User: An arginine on a loop of the sulfur carrier protein ThiS, from Acidobacteriota, faces a cluster of acidic side chains on this antibody Fv. What surrounds it?

Target: MPLTLVLNGQPRTFDTLSQPVSLDLVVVELGLKGDRVAVEHNGVIVPRSAWAQTSVTADDRLEVVHFVGGGSQS

Starting antibody: VH: QVQLVQSGAEVKKPGASVKVSCKASGYTFTDYYIEWVRQAPRQGLEWMGEIDPEDGETRLNQKFKDRVTMTRDTSTSTVYMELSSLRSEDTAVYYCARYAPKLPFAYWGQGTLVTVSS VL: DIVMTQTPLSLSVTPGQPASISCRSSQSLLDSLGVNLLYWYLHKPGQPPQLLIYEASNRASGVPDRFSGSGSGTDFTLKISRVEAEDVGVYYCMQGLEYPDTFGGGTKVEIK

Backbone model:
């Protein structure tokens, strides 16, 4: 089954990902520069250092925004 | 205030190396990547790469990959960029810079002129 | 690498007159979130570069409203509605979509 998330308030389906999948792989699949975005998963800001340990499953909510410039969230 | 203060101008001969420092202050050093950009007098701006001060991991422009090394020292809040096998076309002003997630503009160091002449 | 092409290479502008700078990318700068990752910088003599416009059309903090950015995809424009003496310098566009970040060749703006 493809993974479907709510990304920035809209359903988004990832045909190439199987749940559970780590957040860092979702960011890669979106084609984003990981040092240049901030991510909130189910209402919780997730620092980049924790993305690989953060499990994403169907119908999870992600809010992803670009920084003006790069940065790590702690 | 966020500040990035760079080491002074350098004059080098072809084939030598140069190491430029960038000391950060006014924020938590390990929270933000440091970018390196150079500006040649007649050639404009060119991105060289970036370093994550938290773990020292780098991403380098392929053009410079074999000649550039970026390191950091968390105890002094300083990043370093070393460029080896210098050529005359490496004559440029080298800038360190930091992006600002809550301020919609980048912070830049004052620049370091590196002159490569025989 | 994404090639960024700026025109013109230079502008000589009477104070108070408008200026327009074009930037074209070799591929679309629209990312998977629907954002154009195009930035405009001003490099004034003796100073580090200054961010003017981020994400194609947003003015950075402290940038006067006479500066505006527009465009999408591969074609972008920076406009200065009334050029002032402090606007002298070299303007660069930059793409942030793919590594390495790449800049246009620059547009020198001067007062005549």
């Amino acid at each position: 089954m493809p993974l479907t998330l709510v990304l920035n308030g809209q359903p988004r389906t990832f045909d190439t990902l199987s749940q559970p999948v780590s957040l860092d792989l979702v960011v890669v699949e979106l084609g984003l520069k990981g040092d240049r975005v901030a991510v909130e998963h189910n209402g919780v800001i997730v620092p980049r250092s924790a993305w690989a340990q953060t499990s994403v499953t169907a119908d999870d909510r992600l809010e992803v925004v670009h920084f003006v410039g790069g940065g790590s969230q702690s | 205030q966020v500040q990035l203060v760079q080491s002074g101008a350098e004059v080098k001969k072809p084939g030598a190396s140069v190491k430029v420092s960038c000391k950060a202050s006014g924020y938590t050093f390990t929270d933000y990547y440091i970018e390196w950009v150079r500006q040649a007098p007649r050639q404009g701006l060119e991105w060289m790469g970036e370093i994550d001060p938290e773990d020292g991991e780098t991403r380098l422009n392929q053009k410079f990959k074999d000649r550039v090394t970026m390191t950091r020292d968390t105890s002094t809040s300083t990043v370093y960029m070393e460029l080896s096998s210098l050529r005359s076309e490496d004559t440029a002003v080298y800038y360190c810079a930091r992006y600002a997630p809550k301020l919609p503009f980048a912070y830049w160091g004052q620049g370091t002129l590196v002159t490569v002449s025989s | 690498d994404i090639v960024m092409t700026q025109t013109p290479l230079s502008l000589s502008v009477t104070p108070g007159q408008p200026a327009s700078i074009s930037c074209r990318s070799s591929q679309s700068l629209l990312d998977s979130l629907g954002v154009n990752l195009l930035y405009w910088y001003l490099h004034k003599p003796g100073q580090p570069p200054q961010l003017l416009i981020y994400e194609a059309s947003n003015r950075a903090s402290g940038v006067p409203d006479r500066f505006s950015g527009s465009g999408s995809g591969t074609d972008f424009t920076l406009k200065i509605s009334r050029v002032e003496a402090e606007d002298v310098g070299v303007y660069y566009c930059m793409q942030g979509l793919e590594y390495p970040d790449t800049f246009g060749g620059g547009t020198k703006v001067e007062i005549k």

Expert: That is target R36, numbering each chain sequentially. It forms salt bridges with heavy E35, heavy E50 and light D101, and the last of these also reaches target K33. Light CDR1 covers target H66, while heavy CDR3 lies along target F67 and V68. All structures here are predicted, and every binding outcome is inferred from them, with nothing measured. Each round is compared with the parent sequence, the best design up to that point.

User: What do heavy P104N and light L33F do?

Expert: Predicted affinity decreases sharply, and no reliable pose emerges. In the parent sequence, light L33 nestles among target L7, L32, V64 and H66, and heavy P104 rests on target V68. Phenylalanine may crowd the first patch, or asparagine may loosen CDR3, but the effects cannot be separated.

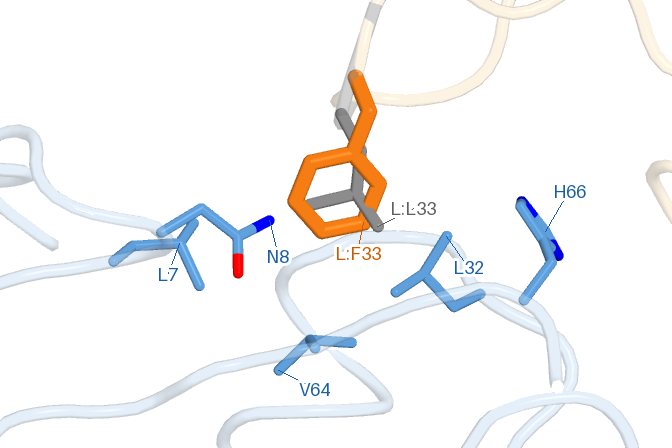
Light L33F beside target L7, L32, V64 and H66, with the old side chain gray, the new one orange and target residues blue. Throughout, dashed lines are the polar contacts of just the one model drawn; the text goes by what most predictions agree on, which may be fewer bonds.

User: And heavy E50H with light L33M?

Expert: Predicted affinity is about the same, so the parent sequence stays. Methionine, flexible and nonpolar, keeps leucine's contacts. Histidine gives up the salt bridge to target R36 but replaces an unfavorable charge pairing with target D35 by a hydrogen bond, and heavy R59 gains a salt bridge to that aspartate. These effects may cancel.

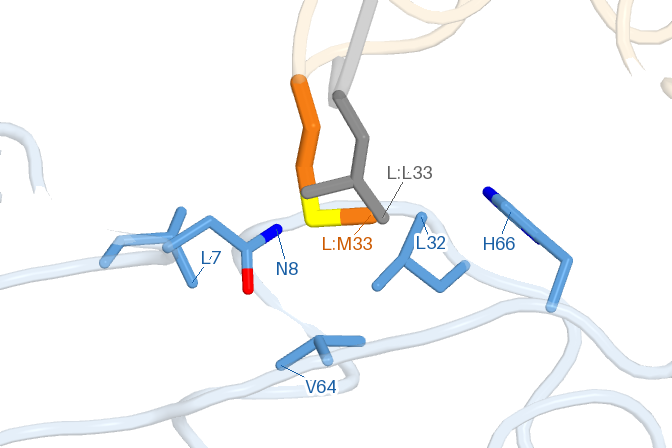
Light L33M with target L7, L32, V64 and H66.

User: How about heavy Y99N and light S32T?

Expert: Expected affinity holds level, and neither is kept. The antibody shifts, with asparagine meeting target F67 and hydrogen bonding to the V68 backbone. Threonine preserves serine's bond to the target L30 backbone. A new salt bridge from heavy R59 to target D35 may offset the one lost between heavy E35 and target R36.

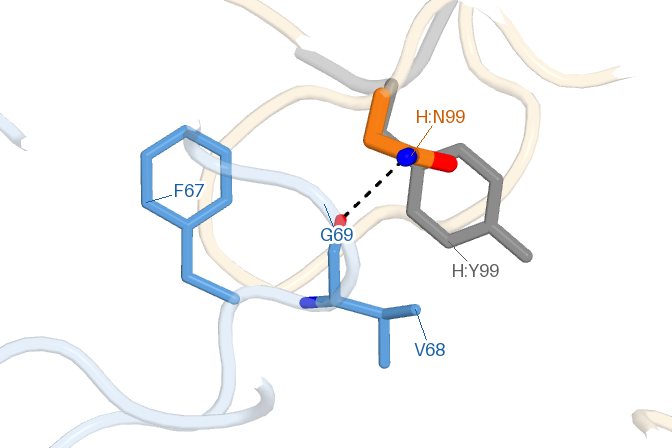
Heavy Y99N near target F67, V68 and G69, with the old binder overlaid on the new pose.

User: What follows from heavy Y33R with light L37I, G96I and D101E?

Expert: They are expected to reduce affinity greatly, and the complex cannot be placed with confidence. Heavy Y33 originally lies against target D35 and R48, so arginine there might repel the latter. The light changes also alter contact points for target H66, K33 and R36, leaving the cause open.

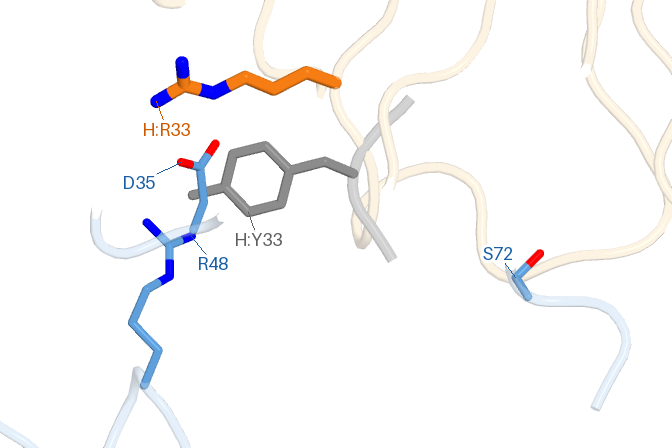
Heavy Y33R with target D35 and R48.

User: Heavy D52Q and light D101Y?

Expert: Predicted affinity falls steeply, with no dependable pose. Both changes remove a negative charge from a salt bridge: heavy D52 pairs with target R48, and light D101 with target K33 and R36. Neutral replacements probably suit these basic residues poorly.

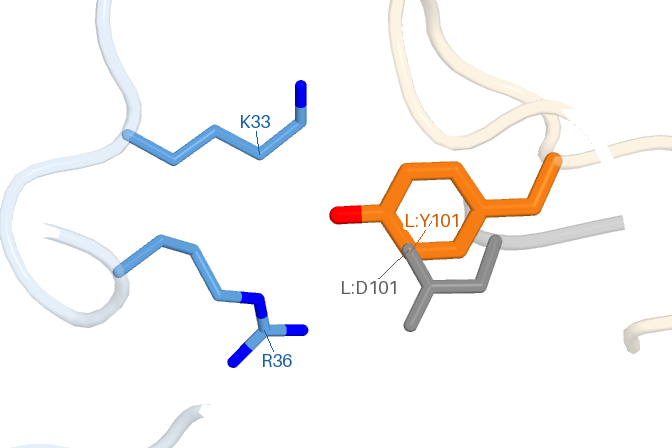
Light D101Y with target K33 and R36.

User: What about heavy Y33Q plus light S32R, L33D and D101T?

Expert: A large decrease in affinity is predicted, and the binding geometry is unresolved. Judging from the parent sequence, aspartate would bring charge to the nonpolar patch around target L7 and V64, arginine would approach target R12, and threonine would forfeit the salt bridges. Glutamine also removes the ring against target R48. Any could contribute.

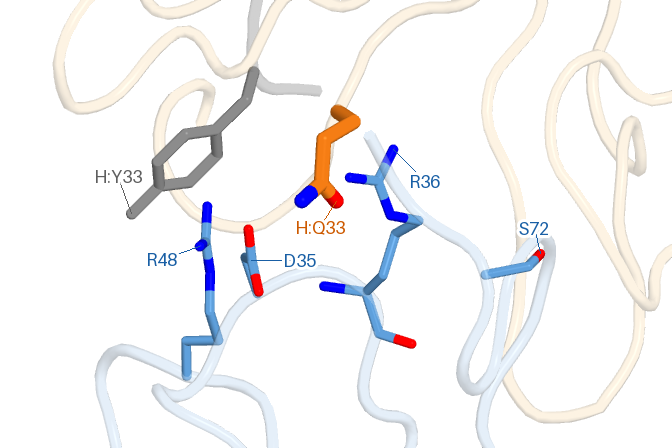
Heavy Y33Q near target D35, R36 and R48.

User: How do light S32I and E55T fare?

Expert: They are expected to reduce affinity. Isoleucine leans on target R12 and L30 but has no hydroxyl to bond with the L30 backbone, which may explain the loss. Light E55T also gives up a faint contact with target H66.

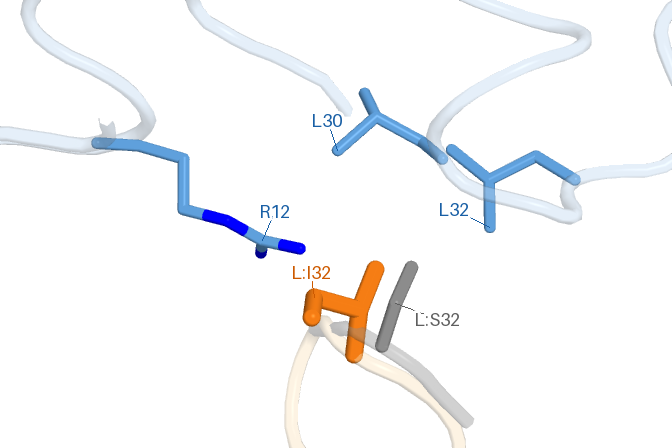
Light S32I beside target R12, L30 and L32.

User: And heavy P101N with light Y99W?

Expert: Predicted affinity increases, and both enter the parent sequence. Tyrosine lies against target K33 and hydrogen bonds to D35, whereas tryptophan spreads across target K33, D35 and R36. Its broader ring may suit the long stems of lysine and arginine. Heavy N101 only grazes target F67, where proline makes firmer contact, though neither change is tested alone.

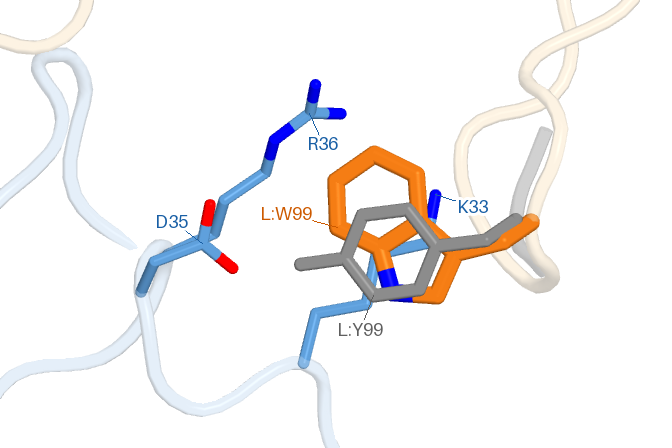
Light Y99W with target K33, D35 and R36.

User: What happens with heavy D31S, Y33F, A100G and L103A?

Expert: These are expected to enhance affinity greatly, and all carry forward. Heavy S31 turns a loose approach to the target's tail into a backbone hydrogen bond with G70. Phenylalanine still covers target D35 and R48, without tyrosine's hydrogen bond. The smaller CDR3 residues have little or no target contact but may let the loop settle: heavy P104 now meets target R36. Heavy R59 also bridges to target D35. No single change can take the credit.

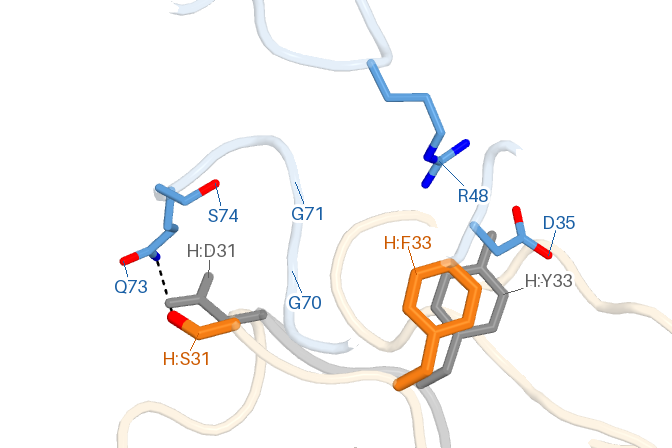
Heavy Y33F and D31S with target D35, R48, G70 and G71.

User: Heavy P53A and light L97N?

Expert: Predicted affinity is essentially unchanged, so neither is adopted. Heavy position 53 has no lasting target contact in either form. Light N97 brushes target K33 as leucine does, adding only a light touch on target G31.

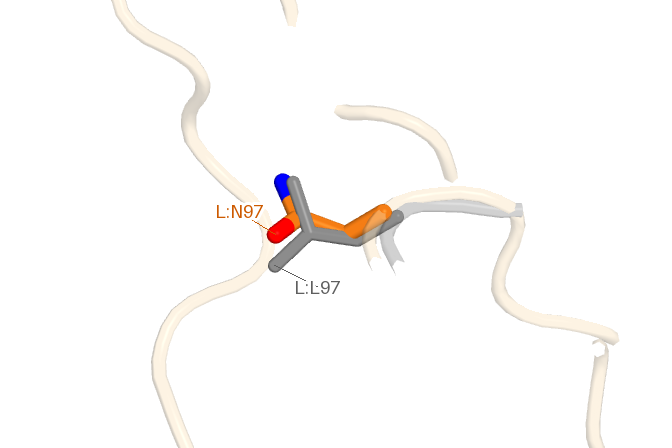
Light L97N, with no target residue near enough to draw.

User: What of heavy N101F and P104Y?

Expert: Computed affinity drops markedly. Phenylalanine settles on target F67 and tyrosine takes over proline's contact with target R36, but heavy Y32 leaves target G69 and heavy R59 loses its bridge to target D35. The larger rings may disturb the surrounding fit.

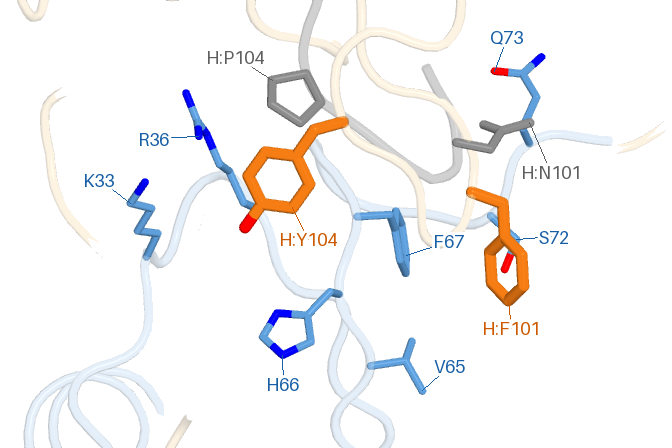
Heavy N101F and P104Y near target R36, H66 and F67.

User: And light E55W with D101W?

Expert: The pair is expected to reduce affinity severely, and yields no trustworthy pose. Light E55 only skims target H66, so the likelier cause is replacing the charged partner of target K33 and R36 with a bulky neutral ring.

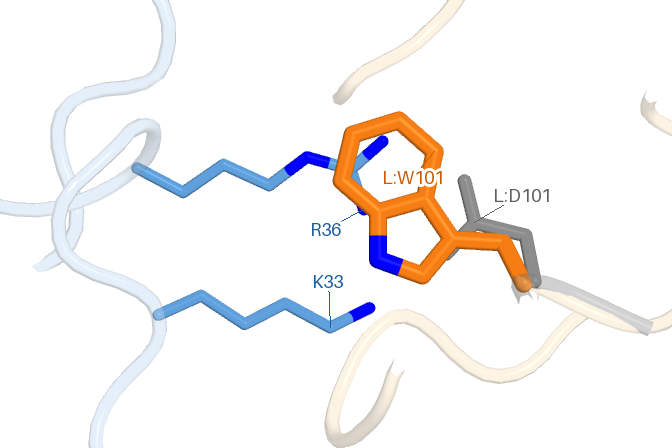
Light D101W near target K33 and R36, with the variant overlaid on the earlier pose.

User: How about heavy S31D, G100A, K102G and A103G?

Expert: Predicted affinity decreases. With aspartate at heavy 31, the backbone bond to target G70 disappears, and the new CDR3 residues merely brush target V68. Heavy R59 and P104 lose their contacts with target D35 and R36, respectively. Adjacent glycines may also make the loop too flexible.

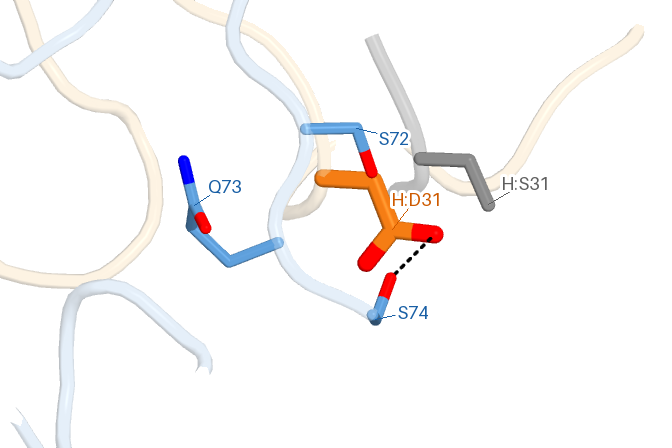
Heavy S31D with target S72, Q73 and S74.

User: What do heavy P53A, Y99G and G100R do alongside light N36H?

Expert: They are expected to enhance affinity, and all join the parent sequence. Glycine surrenders tyrosine's contacts with target R36, and the heavy R59 salt bridge goes too. In exchange, heavy Y32 rests on target V68 and heavy N101 bonds to it backbone to backbone, suggesting a better seated CDR3. Heavy G99 and R100 scarcely reach target V68, and heavy A53 and light H36 make no stable target contact, so the benefit seems indirect.

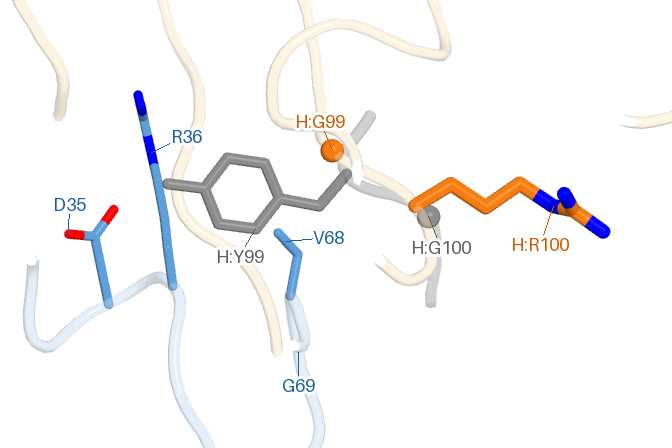
Heavy Y99G and G100R near target D35, R36, V68 and G69.

User: Heavy S31D, N101D, K102G and A103L?

Expert: Predicted affinity decreases substantially. Heavy D101 touches target F67 and V68 but lacks asparagine's backbone bond, and glycine drops the bond that heavy K102 now makes to the target H66 backbone. Heavy Y32 also parts from target V68 and G69. These losses probably matter more than heavy positions 31 and 103, whose contacts are marginal.

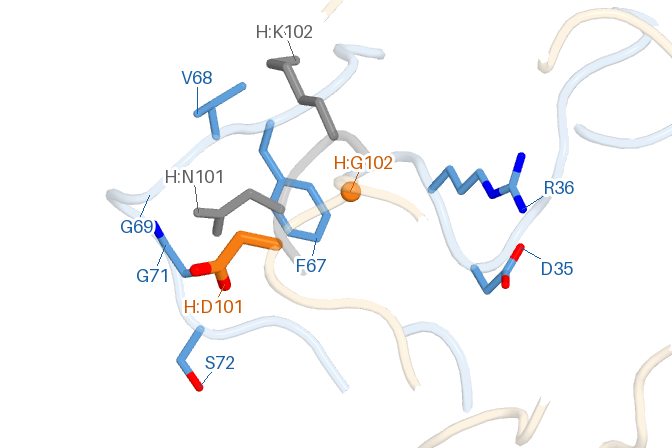
Heavy N101D and K102G near target R36, F67 and V68, with the old binder overlaid on the new pose.

User: What about light D31H and L33Q?

Expert: Expected affinity is far lower, and the pose is uncertain. Light D31 normally hydrogen bonds to target H66, while light L33 fills the neighboring nonpolar patch. Histidine may disrupt that bond, and glutamine is probably too polar for the patch.

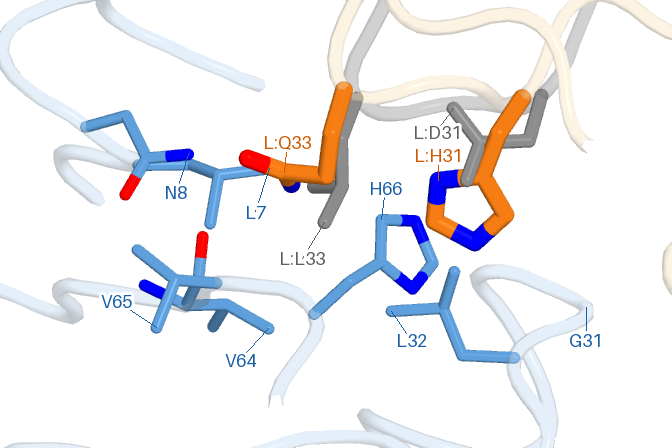
Light L33Q and D31H near target L7, L32, V64 and H66, with the variant overlaid on the earlier pose.

User: And heavy R100G and A103L with light S32T and W99F?

Expert: Together they are expected to reduce affinity strongly. Threonine keeps the contacts with target R12 and L30, and phenylalanine those with target K33 and R36. The changed heavy residues hardly touch the target, yet heavy Y32 loses target V68 and G69, and heavy N101 loses its backbone bond. An altered CDR3 shape is a plausible cause.

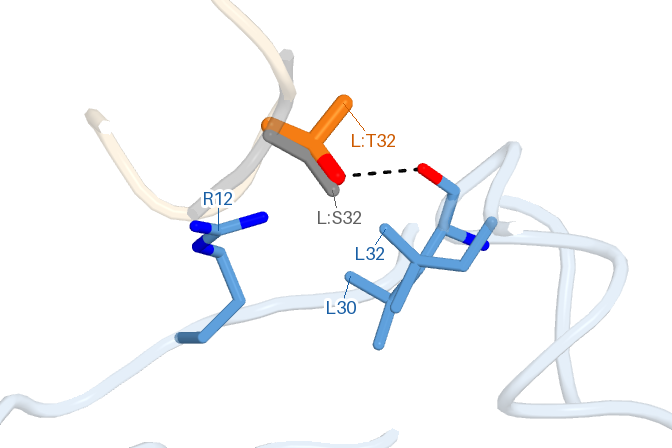
Light S32T beside target R12, L30 and L32.

User: How do heavy E50Q and G99F turn out?

Expert: Predicted affinity decreases greatly. Glutamine exchanges the salt bridge with target R36 for a hydrogen bond to target D35, phenylalanine reaches target F67, and the antibody moves. Heavy K102 gains contacts along target H66 to V68, but heavy Y32 and N101 lose their hold on target V68. Histidine at heavy 50 and tyrosine at heavy 99 are tolerated earlier, so the cost may depend on the surrounding sequence.

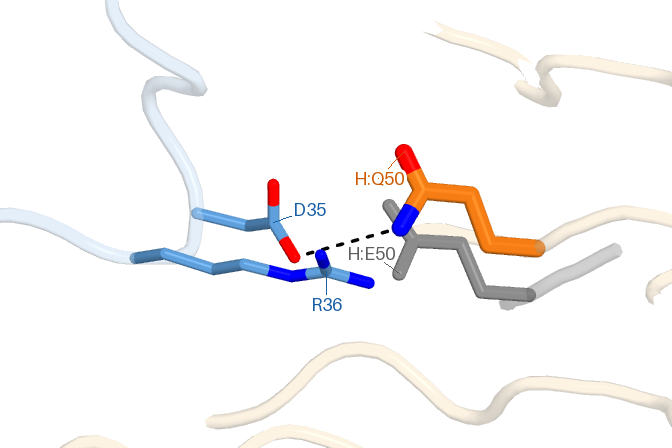
Heavy E50Q with target D35 and R36.

User: Which design comes out best overall?

Expert: The best carries heavy D31S, Y33F, P53A, Y99G, A100R, P101N and L103A, with light N36H and Y99W. Its predicted affinity is far above that of the starting antibody, and its interface is modelled with confidence.

Final antibody: VH: QVQLVQSGAEVKKPGASVKVSCKASGYTFTSYFIEWVRQAPRQGLEWMGEIDAEDGETRLNQKFKDRVTMTRDTSTSTVYMELSSLRSEDTAVYYCARGRNKAPFAYWGQGTLVTVSS VL: DIVMTQTPLSLSVTPGQPASISCRSSQSLLDSLGVHLLYWYLHKPGQPPQLLIYEASNRASGVPDRFSGSGSGTDFTLKISRVEAEDVGVYYCMQGLEWPDTFGGGTKVEIK

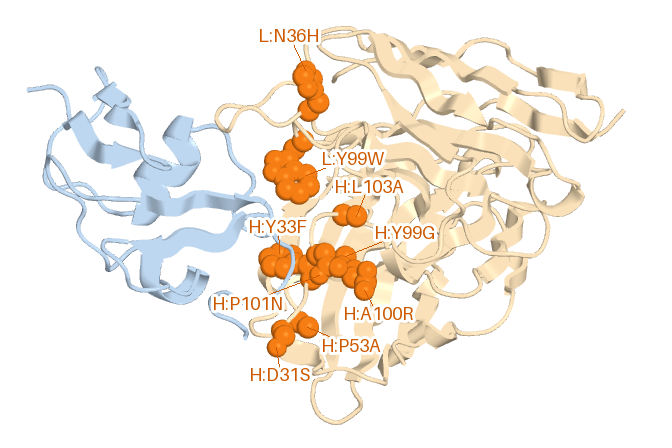
The whole final complex, with the target pale blue, the binder pale orange and side chains that differ from the start as orange spheres.

User: What does this target want from a binder?

Expert: The predictions favor acidic partners for its basic residues: light D101 for target K33 and R36, heavy E35 and E50 for target R36, and heavy D52 for target R48. Aromatic rings accompany them, with light W99 against target K33 and R36 and heavy F33 against target D35 and R48.

At the patch formed by target L7, L32, V64 and H66, they favor leucine or methionine at light 33. Beside it, light D31 bonds to target H66, and a small hydroxyl side chain at light 32 bonds to the target L30 backbone. Along target H66 to G69, they favor the ring of heavy Y32 and a CDR3 with small residues at 99 and 103, whose N101 and K102 bond to the target backbone while P104 rests on target R36.

The predictions argue against replacing light D101, putting polar or aromatic residues at light 33, removing the ring at heavy 33, or adding rings at heavy 101 and 104 together. Because every change comes in combination, these preferences are firmer for groups of residues than for any one position.